# Mutating an antibody Fv against Psychromonas acylphosphatase

The target is acylphosphatase from Psychromonas: MEEQDIQYVYKAIVKGKVQGVGFRYFTSKQAKRFNVLGHAKNLQDGSVEVLMLAKKASLLSLIQWLENGPETAIVESFEGEFIDVTEIGDEKPSGFSCL

The starting binder, with heavy (HC) and light (LC) chains each numbered sequentially: VH: DVQLQESGPSLVKPSQTLSLTCSVTGDTPKSYLISWIRKFPGNRLEYMGYVSYRRNSIYNPSLKSRISITRDTSKNQYYLDLNSVTTEDTATYYCANPTLDYWGQGTLVTVSA VL: DIVLTQSPATLSVTPGNSVSLSCRASQSVPIQLHWYQQKSHESPRLLIKFIELQMSGIPSRFSGSGSGTDFTLSINSVETEDFGMYFCQQRHRGQATFGGGTKLEIK

Co-folded model of the target and the binder:
């Protein structure tokens, strides 16, 4: 059973027309569909932070969707980094939140 | 479905401005975005840039002084202008979507006296 | 500025044999490393997205792997239709950069 349920933490910044257009809501719906925990959080500069905790396959599914986002949004860039799971500490998400 | 088609002159003289159009047709949202890429005769690919939905332009720094990428949303057209061309600008020019997963057919532009 | 260096520049192979194409990045690329094929007189075709995600319609003999700065495109049992140019591509700070390419040709 070495094919373990390894969880990845990926934090991405999504730039474009992504606030006030339902982006966080649609992201949360896709995250639940793909079994991804985390959040979509509006940042002061108009971008959205998307934190994703999932198996690799689930993570890639949500990332592929995020490149385009919902029809109401315009995604101009999507960039992120893997984070060591220990760095999220006591704030490990139990679902997918819009913040 | 979306269709991308590059058009413009196939021959441009040195020191002139190279002007190309990318026409976007098919089932597109109003705010479709386009990037420009070129491929040199030695098979090197170079990303050139795009214009954002807010009409701000994002350019490859190596081209910044010579390039202009603009759009006309009423026509679903995107324009590439490259000033003061030299023979080193001979290439096949492509437009593509922002994630670069769908490309036009490309148009060869030769810069020659 | 992330530079992608592909090696070898040319790879000669007999159909039926397997090959690996290398792409090395000057800085770590977490996930946005992609592979394209370009045959003569065609536009680039996306093969692999996000290091390892095979695009729909791409033959299973193509696979991607790697992490950090070292990435590989593998072609198991090369077919005659596979000959052409292969490029890796990444995006950083809104700028896409391409590797110099590997030409896959018949031996």
């Amino acid at each position: 059973m070495e094919e373990q349920d390894i969880q990845y933490v990926y934090k991405a910044i999504v730039k474009g027309k992504v606030q006030g257009v339902g982006f966080r809501y649609f992201t949360s719906k896709q995250a639940k569909r793909f079994n991804v925990l985390g959040h979509a959080k509006n940042l002061q500069d108009g971008s959205v932070e998307v934190l994703m905790l999932a198996k690799k396959a689930s993570l890639l599914s949500l990332i592929q969707w995020l490149e385009n986002g919902p029809e109401t949004a315009i995604v101009e860039s999507f960039e992120g980094e893997f984070i060591d799971v220990t760095e999220i500490g006591d704030e490990k998400p139990s679902g997918f939140s819009c913040l | 479905d979306v269709q991308l088609q590059e058009s413009g002159p196939s021959l441009v003289k040195p020191s002139q401005t190279l002007s190309l159009t990318c026409s976007v047709t098919g089932d597109t949202p109003k705010s479709y975005l386009i990037s420009w890429i070129r491929k040199f005769p030695g098979n090197r690919l170079e990303y050139m840039g795009y214009v954002s939905y807010r009409r701000n332009s994002i350019y490859n720094p190596s081209l910044k002084s010579r390039i202009s990428i603009t759009r006309d949303t009423s026509k679903n057209q995107y324009y590439l202008d490259l000033n003061s061309v030299t023979t080193e600008d001979t290439a096949t020019y492509y437009c593509a979507n922002p994630t670069l997963d769908y490309w036009g057919q490309g148009t060869l532009v030769t810069v020659s006296a | 500025d992330i530079v992608l260096t592909q090696s070898p520049a040319t790879l000669s192979v007999t159909p039926g044999n397997s090959v690996s194409l290398s792409c090395r990045a000057s800085q770590s690329v977490p996930i946005q490393l992609h592979w394209y094929q370009q045959k003569s007189h065609e536009s680039p075709r996306l093969l692999i997205k996000f290091i390892e995600l095979q695009m729909s319609g791409i033959p299973s003999r193509f696979s991607g792997s790697g992490s950090g700065t070292d990435f590989t495109l593998s072609i198991n049992s090369v077919e005659t239709e596979d000959f052409g140019m292969y490029f890796c591509q990444q995006r950083h700070r809104g700028q896409a950069t391409f590797g110099g390419g590997t030409k896959l040709e018949i031996k």

All structures and binding effects here are computed predictions, not laboratory measurements.

## Trial 1

Does the binder gain or lose affinity with HC p.Tyr53His and LC p.Glu52Asp?

It loses a great deal of predicted affinity, so the starting sequence remains the working design. HC Tyr53, in CDR-H2, lies against target Gly16, Lys17, Ile74 and Glu76, with a backbone hydrogen bond to Glu76. LC Glu52, in CDR-L2, forms a salt bridge with target Lys56. Smaller side chains may fall short of these partners, but the variant cannot be placed reliably.

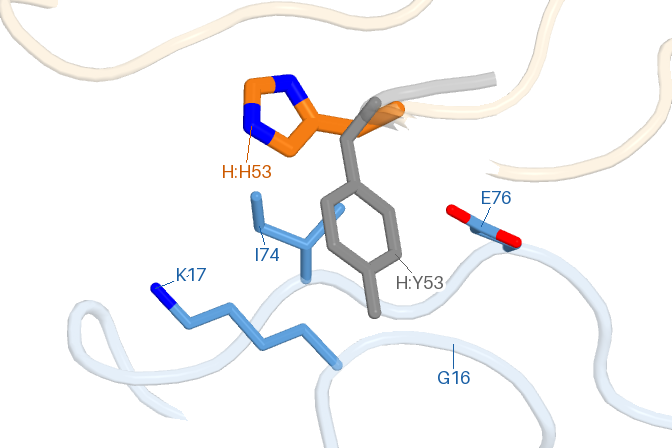
HC p.Tyr53His, old side chain gray and new orange, with target Gly16, Lys17, Ile74 and Glu76 in blue. These views use one predicted model apiece and draw its polar contacts as dashes; a bond that most other predictions lack is treated as absent in the text.

## Trial 2

Is HC p.Tyr53Arg better, worse or a tie?

Far worse, by prediction, and it is dropped. No trustworthy complex emerges, and here a single mutation is responsible. Flexible arginine probably replaces the flat ring poorly, and would bring positive charge near target Lys17.

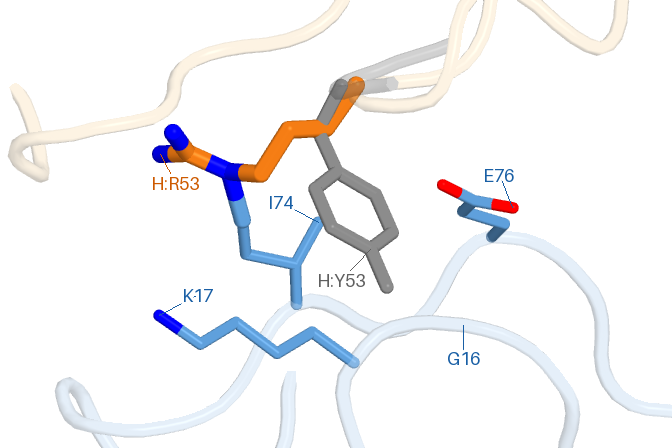
HC p.Tyr53Arg beside target Gly16, Lys17, Ile74 and Glu76.

## Trial 3

What would you expect from LC p.Phe50Ile with LC p.Arg93Trp?

Expect much weaker binding; neither is kept. LC Phe50, in CDR-L2, covers target helix residues Ile63, Gln64 and Glu67, while LC Arg93, in CDR-L3, makes a backbone hydrogen bond to target Glu79. Lost helix coverage or tryptophan's bulk could be responsible, but the variant's placement is uncertain.

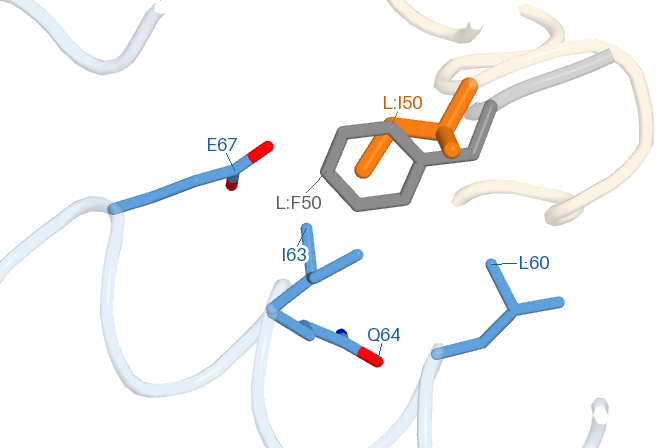
LC p.Phe50Ile with target Leu60, Ile63, Gln64 and Glu67.

## Trial 4

Does LC p.Met55Gln raise or lower affinity?

It raises predicted affinity and joins the working design. Methionine at this CDR-L2 position has no stable target contact, whereas glutamine hydrogen-bonds to target Gln64. Pairing amides at the helix surface plausibly explains the gain, even though HC Asp101 now sits near the similarly charged target Glu67.

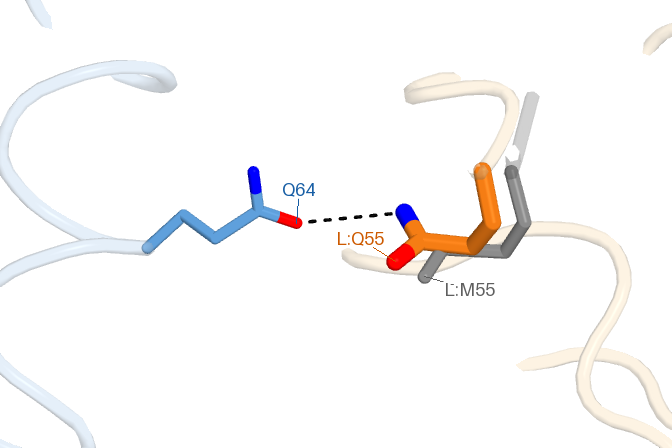
LC p.Met55Gln with target Gln64.

## Trial 5

Are HC p.Tyr32Met, LC p.Pro30Ser and LC p.Gly94Glu together better, worse or a tie?

A predicted tie, so the working design stands. HC position 32 has no lasting target contact either way, and LC position 30 only grazes the target. Hydrogen bonds from LC positions 93 and 94 to target Glu79 disappear, as does that from LC Gln32 to target Phe78. New packing, including LC Ile31 on target Ile63 and LC Leu53 on target Leu60, may compensate.

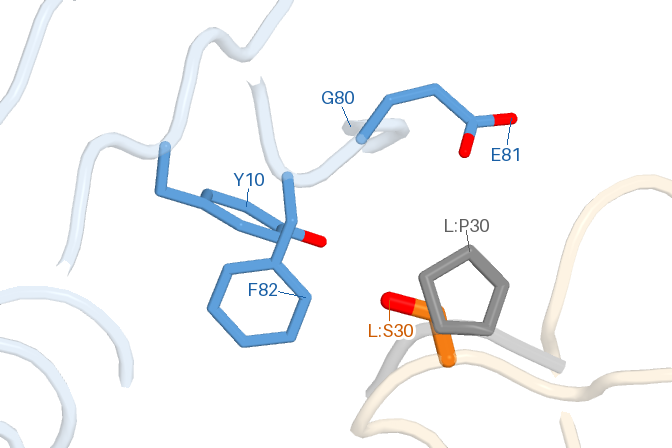
LC p.Pro30Ser near target Tyr10, Gly80, Glu81 and Phe82.

## Trial 6

What should happen with HC p.Leu33Gly and LC p.Arg93Asn?

Expect far weaker binding; both are discarded. HC Leu33, in CDR-H1, rests on target Ile74 and Glu76, and LC Arg93 has its backbone bond to target Glu79. Glycine removes a packing side chain and may loosen the loop, though there is no dependable structure to confirm this.

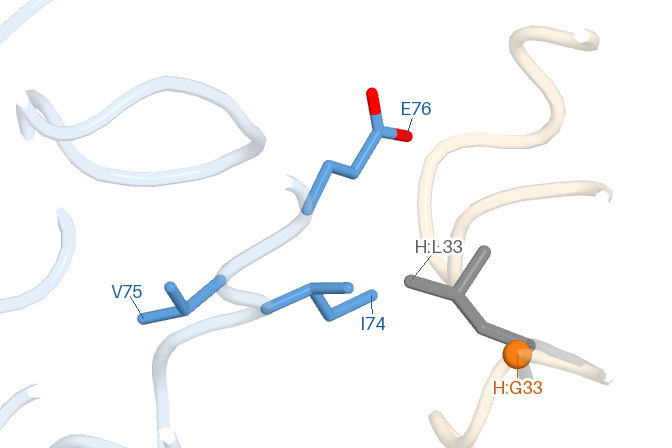
HC p.Leu33Gly overlaid on the earlier design's pose, with target Ile74, Val75 and Glu76.

## Trial 7

Is affinity gained or lost with HC p.Thr99Lys and LC p.Leu53Val?

Predicted affinity is gained, and both are carried forward. HC Lys99, in CDR-H3, lies against target Glu67 as threonine did, now with a complementary charge. LC Val53, in CDR-L2, adds target Leu60 to the existing Gln64 contact. Elsewhere, HC Tyr50 gains a hydrogen bond to target Glu76, while LC Gln55 loses its bond to target Gln64. Either mutation could drive the gain.

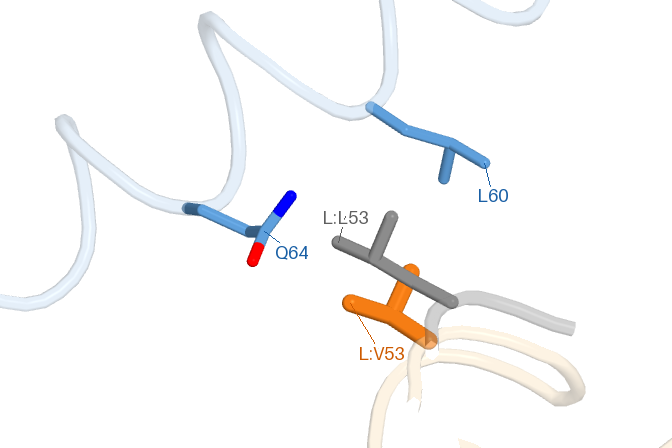
LC p.Leu53Val with target Leu60 and Gln64.

## Trial 8

Better, worse or tied: where does HC p.Arg54Gln with HC p.Lys99Leu fall?

Far worse in the prediction, so neither stays. HC position 54 goes from skimming the target to hydrogen-bonding its Gly16 backbone, and HC Leu99 touches target Glu76 as well as Glu67. However, HC Leu33 leaves target Ile74, and LC Val53 leaves target Leu60. Both mutations remove positive charge near acidic target residues, which may outweigh the added contacts.

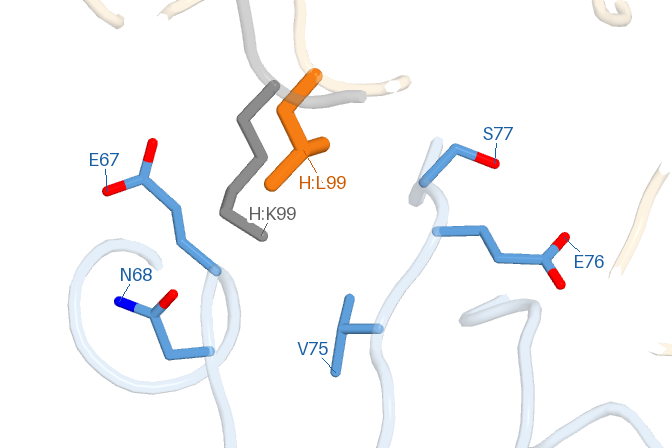
HC p.Lys99Leu among target Glu67, Asn68, Val75, Glu76 and Ser77.

## Trial 9

What would you expect from HC p.Arg55Gly, LC p.Ile31Val and LC p.Arg93Ser?

Expect stronger binding, probably; all enter the working design. LC position 31, in CDR-L1, keeps target Tyr10 and trades Leu60 for Ile63 and Phe82, so valine may fit this hydrophobic patch better. LC Ser93 preserves the backbone bond to target Glu79, and HC position 55 has no persistent contact before or after. No mutation can be credited alone.

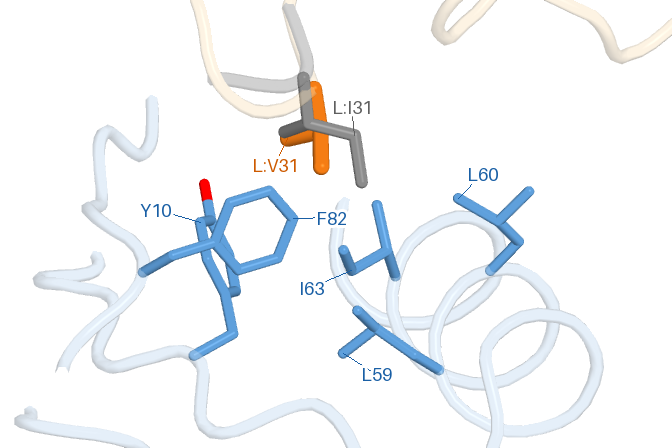
LC p.Ile31Val with target Tyr10, Leu60, Ile63 and Phe82.

## Trial 10

Do HC p.Tyr53Gly, HC p.Lys99Phe and LC p.Pro30Ala add or cost affinity?

They cost a large amount of predicted affinity and are dropped. They remove the HC Tyr53 ring from target Gly16 and Lys17, the positive charge beside target Glu67, and the proline against target Tyr10 and Phe82. The binding geometry is unresolved, though earlier trials make the tyrosine a suspect.

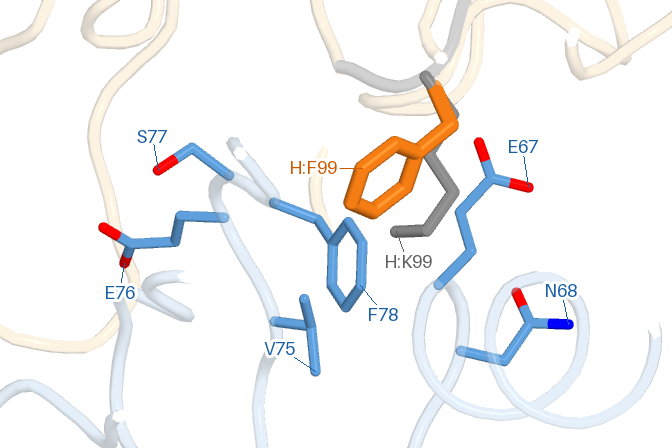
HC p.Lys99Phe near target Glu67, Asn68, Glu76 and Phe78.

## Trial 11

Does LC p.Pro30Leu come out better, worse or level?

Much worse, as modelled, so proline stays. Leucine meets target Glu81 instead of Tyr10 and Phe82, while LC Val31 loses target Ile63 and LC Phe50 loses target Phe78. The larger side chain may shift the light chain off its hydrophobic seat.

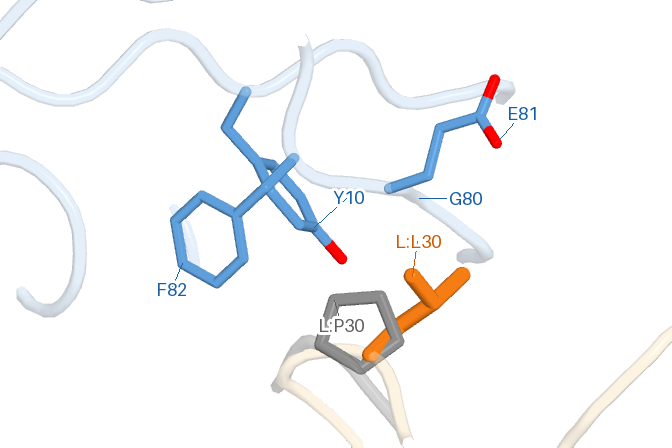
LC p.Pro30Leu with target Tyr10, Gly80, Glu81 and Phe82.

## Trial 12

How would you expect binding to respond to LC p.Val31Asp?

Expect it to weaken sharply; valine is retained. Aspartate still touches target Tyr10 and Phe82 and even hydrogen-bonds to Tyr10, but loses Ile63. LC Pro30 slips from target Phe82, and LC Gln32 and Phe50 lose their packing against target Phe78. The new bond probably cannot repay the cost of placing a charge among hydrophobic residues.

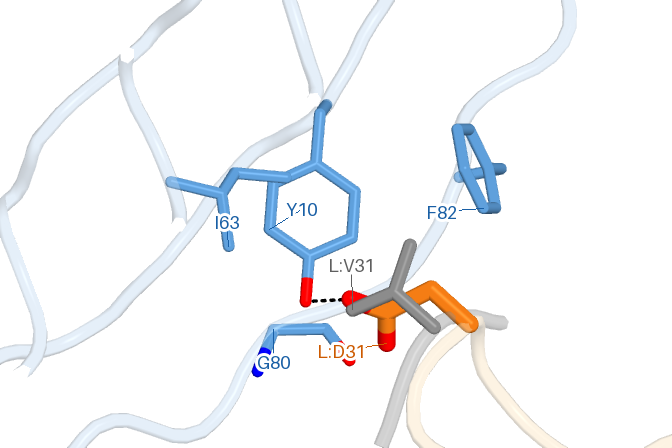
LC p.Val31Asp with target Tyr10, Ile63, Gly80 and Phe82.

## Trial 13

Does affinity rise or fall with HC p.Lys99Arg and LC p.Val53Leu?

Predicted affinity falls, and the working design is unchanged. HC Arg99 keeps target Glu67 and adds a hydrogen bond to target Asn68. LC Leu53 keeps target Gln64 and adds Leu60. These contacts do not explain the loss.

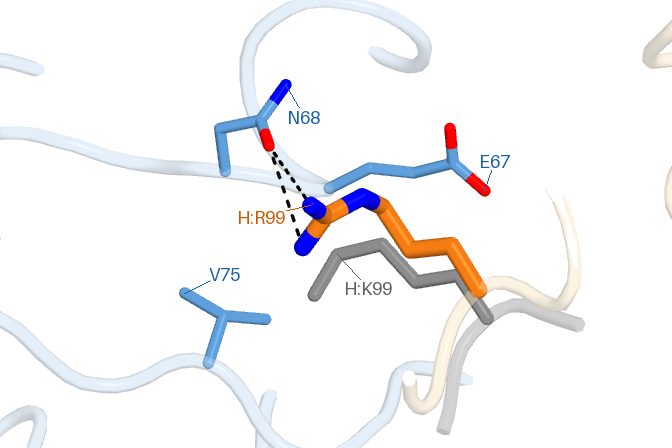
HC p.Lys99Arg beside target Glu67, Asn68 and Val75.

## Trial 14

Would you call LC p.Ser93Asn better, worse or a tie?

A computed tie, so serine remains. The backbone bond to target Glu79 persists, and HC Tyr50 gains packing against target Glu76. A bond made through the backbone can plausibly tolerate different side chains. This also points toward HC p.Leu33Gly as the problem in trial 6, although the surrounding sequence differs.

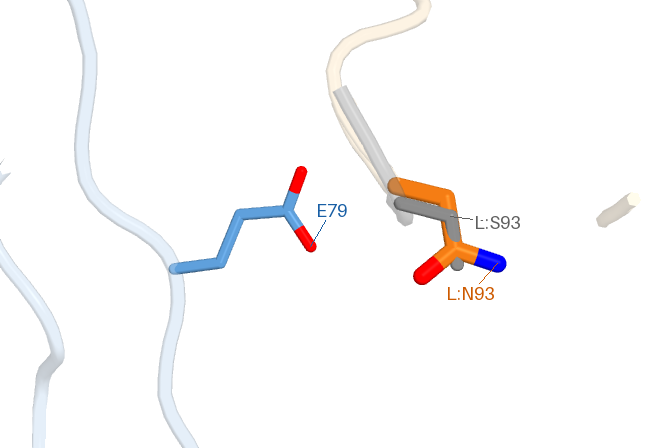
LC p.Ser93Asn with target Glu79.

## Trial 15

What would HC p.Tyr53Trp, LC p.Phe50Val and LC p.Glu52Arg do to binding?

Expect a large loss; none is adopted. Tryptophan may crowd target Gly16 and Lys17, valine offers the target helix less surface than phenylalanine, and arginine would face target Lys56 with like charge in place of a salt bridge. Without a credible bound structure, these remain possibilities.

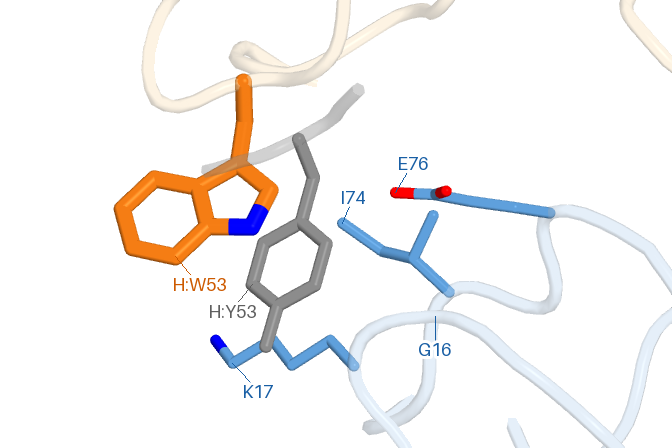
HC p.Tyr53Trp overlaid on the earlier design's pose, with target Gly16, Lys17, Ile74 and Glu76.

## Trial 16

Does the binder gain or lose affinity with HC p.Lys30Arg, LC p.Pro30Ala and LC p.Phe50Leu?

Neither: predicted affinity is about the same, and the working design stands. HC Arg30, in CDR-H1, lacks lysine's hydrogen bond to the target Asn68 backbone. LC Ala30 keeps target Phe82 but not Tyr10. LC Leu50 holds target Ile63 and Gln64 while releasing Glu67 and Phe78. New contacts, including a hydrogen bond from LC Gln32 to target Glu67, may offset these losses.

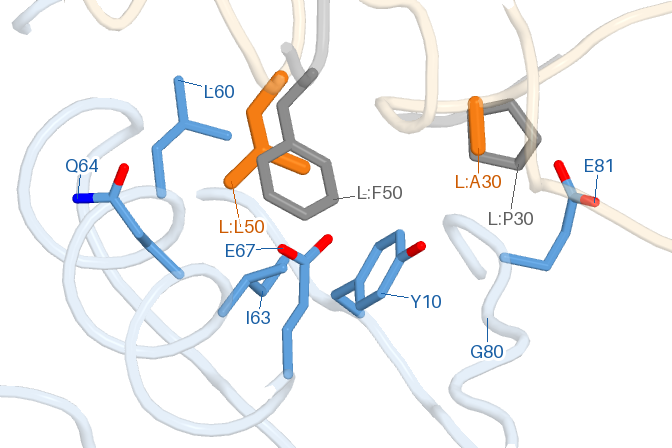
LC p.Phe50Leu and LC p.Pro30Ala with target Tyr10, Ile63, Gln64, Glu67 and Glu81.

## Trial 17

Are HC p.Tyr53Gln, HC p.Arg54Tyr and LC p.Gln32Ile better, worse or a tie?

Far worse, by prediction, and they are set aside. The variant cannot be positioned with confidence. It lacks the HC Tyr53 ring, the arginine near target Asp45, and the glutamine that hydrogen-bonds to the target Phe78 backbone; any of these could matter.

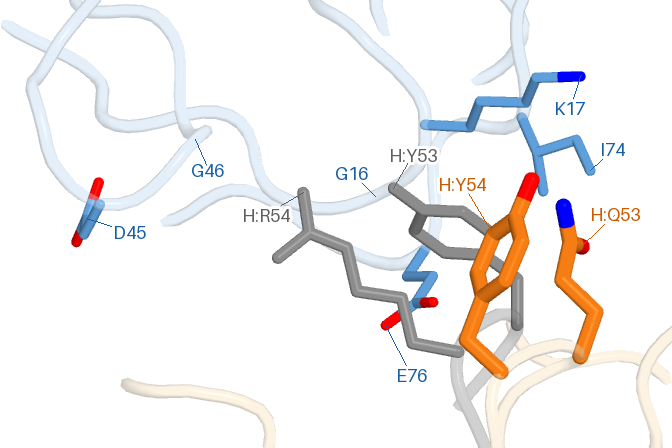
HC p.Arg54Tyr and HC p.Tyr53Gln overlaid on the earlier design's pose, with target Gly16, Lys17, Asp45 and Glu76.

## Which design comes out best?

The working design from trial 9 is predicted to bind far better than the start, with a confidently modelled interface. It carries HC p.Arg55Gly and p.Thr99Lys, plus LC p.Ile31Val, p.Leu53Val, p.Met55Gln and p.Arg93Ser.

Its sequence is: VH: DVQLQESGPSLVKPSQTLSLTCSVTGDTPKSYLISWIRKFPGNRLEYMGYVSYRGNSIYNPSLKSRISITRDTSKNQYYLDLNSVTTEDTATYYCANPKLDYWGQGTLVTVSA VL: DIVLTQSPATLSVTPGNSVSLSCRASQSVPVQLHWYQQKSHESPRLLIKFIEVQQSGIPSRFSGSGSGTDFTLSINSVETEDFGMYFCQQRHSGQATFGGGTKLEIK

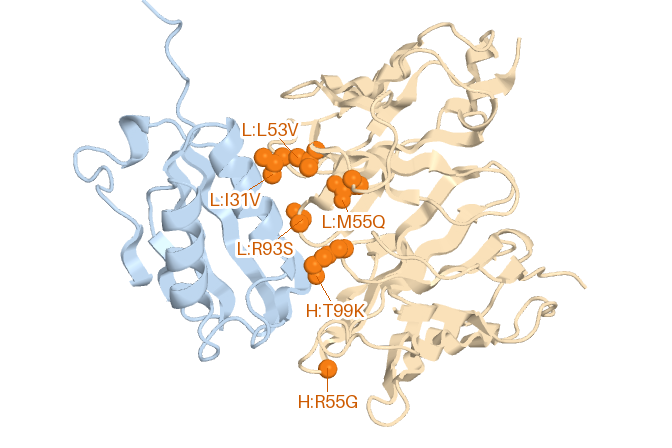
The final complex, target pale blue and binder pale orange, with side chains changed from the start as orange spheres.

## What does this target want from a binder?

Along the target's strands, the predictions favor HC Tyr53 against target Gly16 and Lys17, with HC Leu33 and Tyr50 at target Glu76. Every variant replacing HC Tyr53 fares far worse, though only arginine is tested alone. LC Gln32 bonds to the target Phe78 backbone, and LC positions 93 and 94 make backbone bonds to target Glu79, with serine or asparagine equally suitable at 93.

The target's Tyr10, Ile63 and Phe82 patch appears to prefer compact nonpolar residues, such as LC Pro30 and Val31. On the helix, the predictions favor hydrophobic cover from LC Phe50 and Val53, with LC Leu50 tolerated in one combination. They also favor complementary charges: LC Lys49 and HC Lys99 at target Glu67, and LC Glu52 at target Lys56.

The predictions argue against leucine at LC 30 and aspartate at LC 31 and, less directly, against glycine at HC 33 or uncharged hydrophobic residues at HC 99. An added hydrogen bond seems a poor trade when it costs hydrophobic packing or charge matching.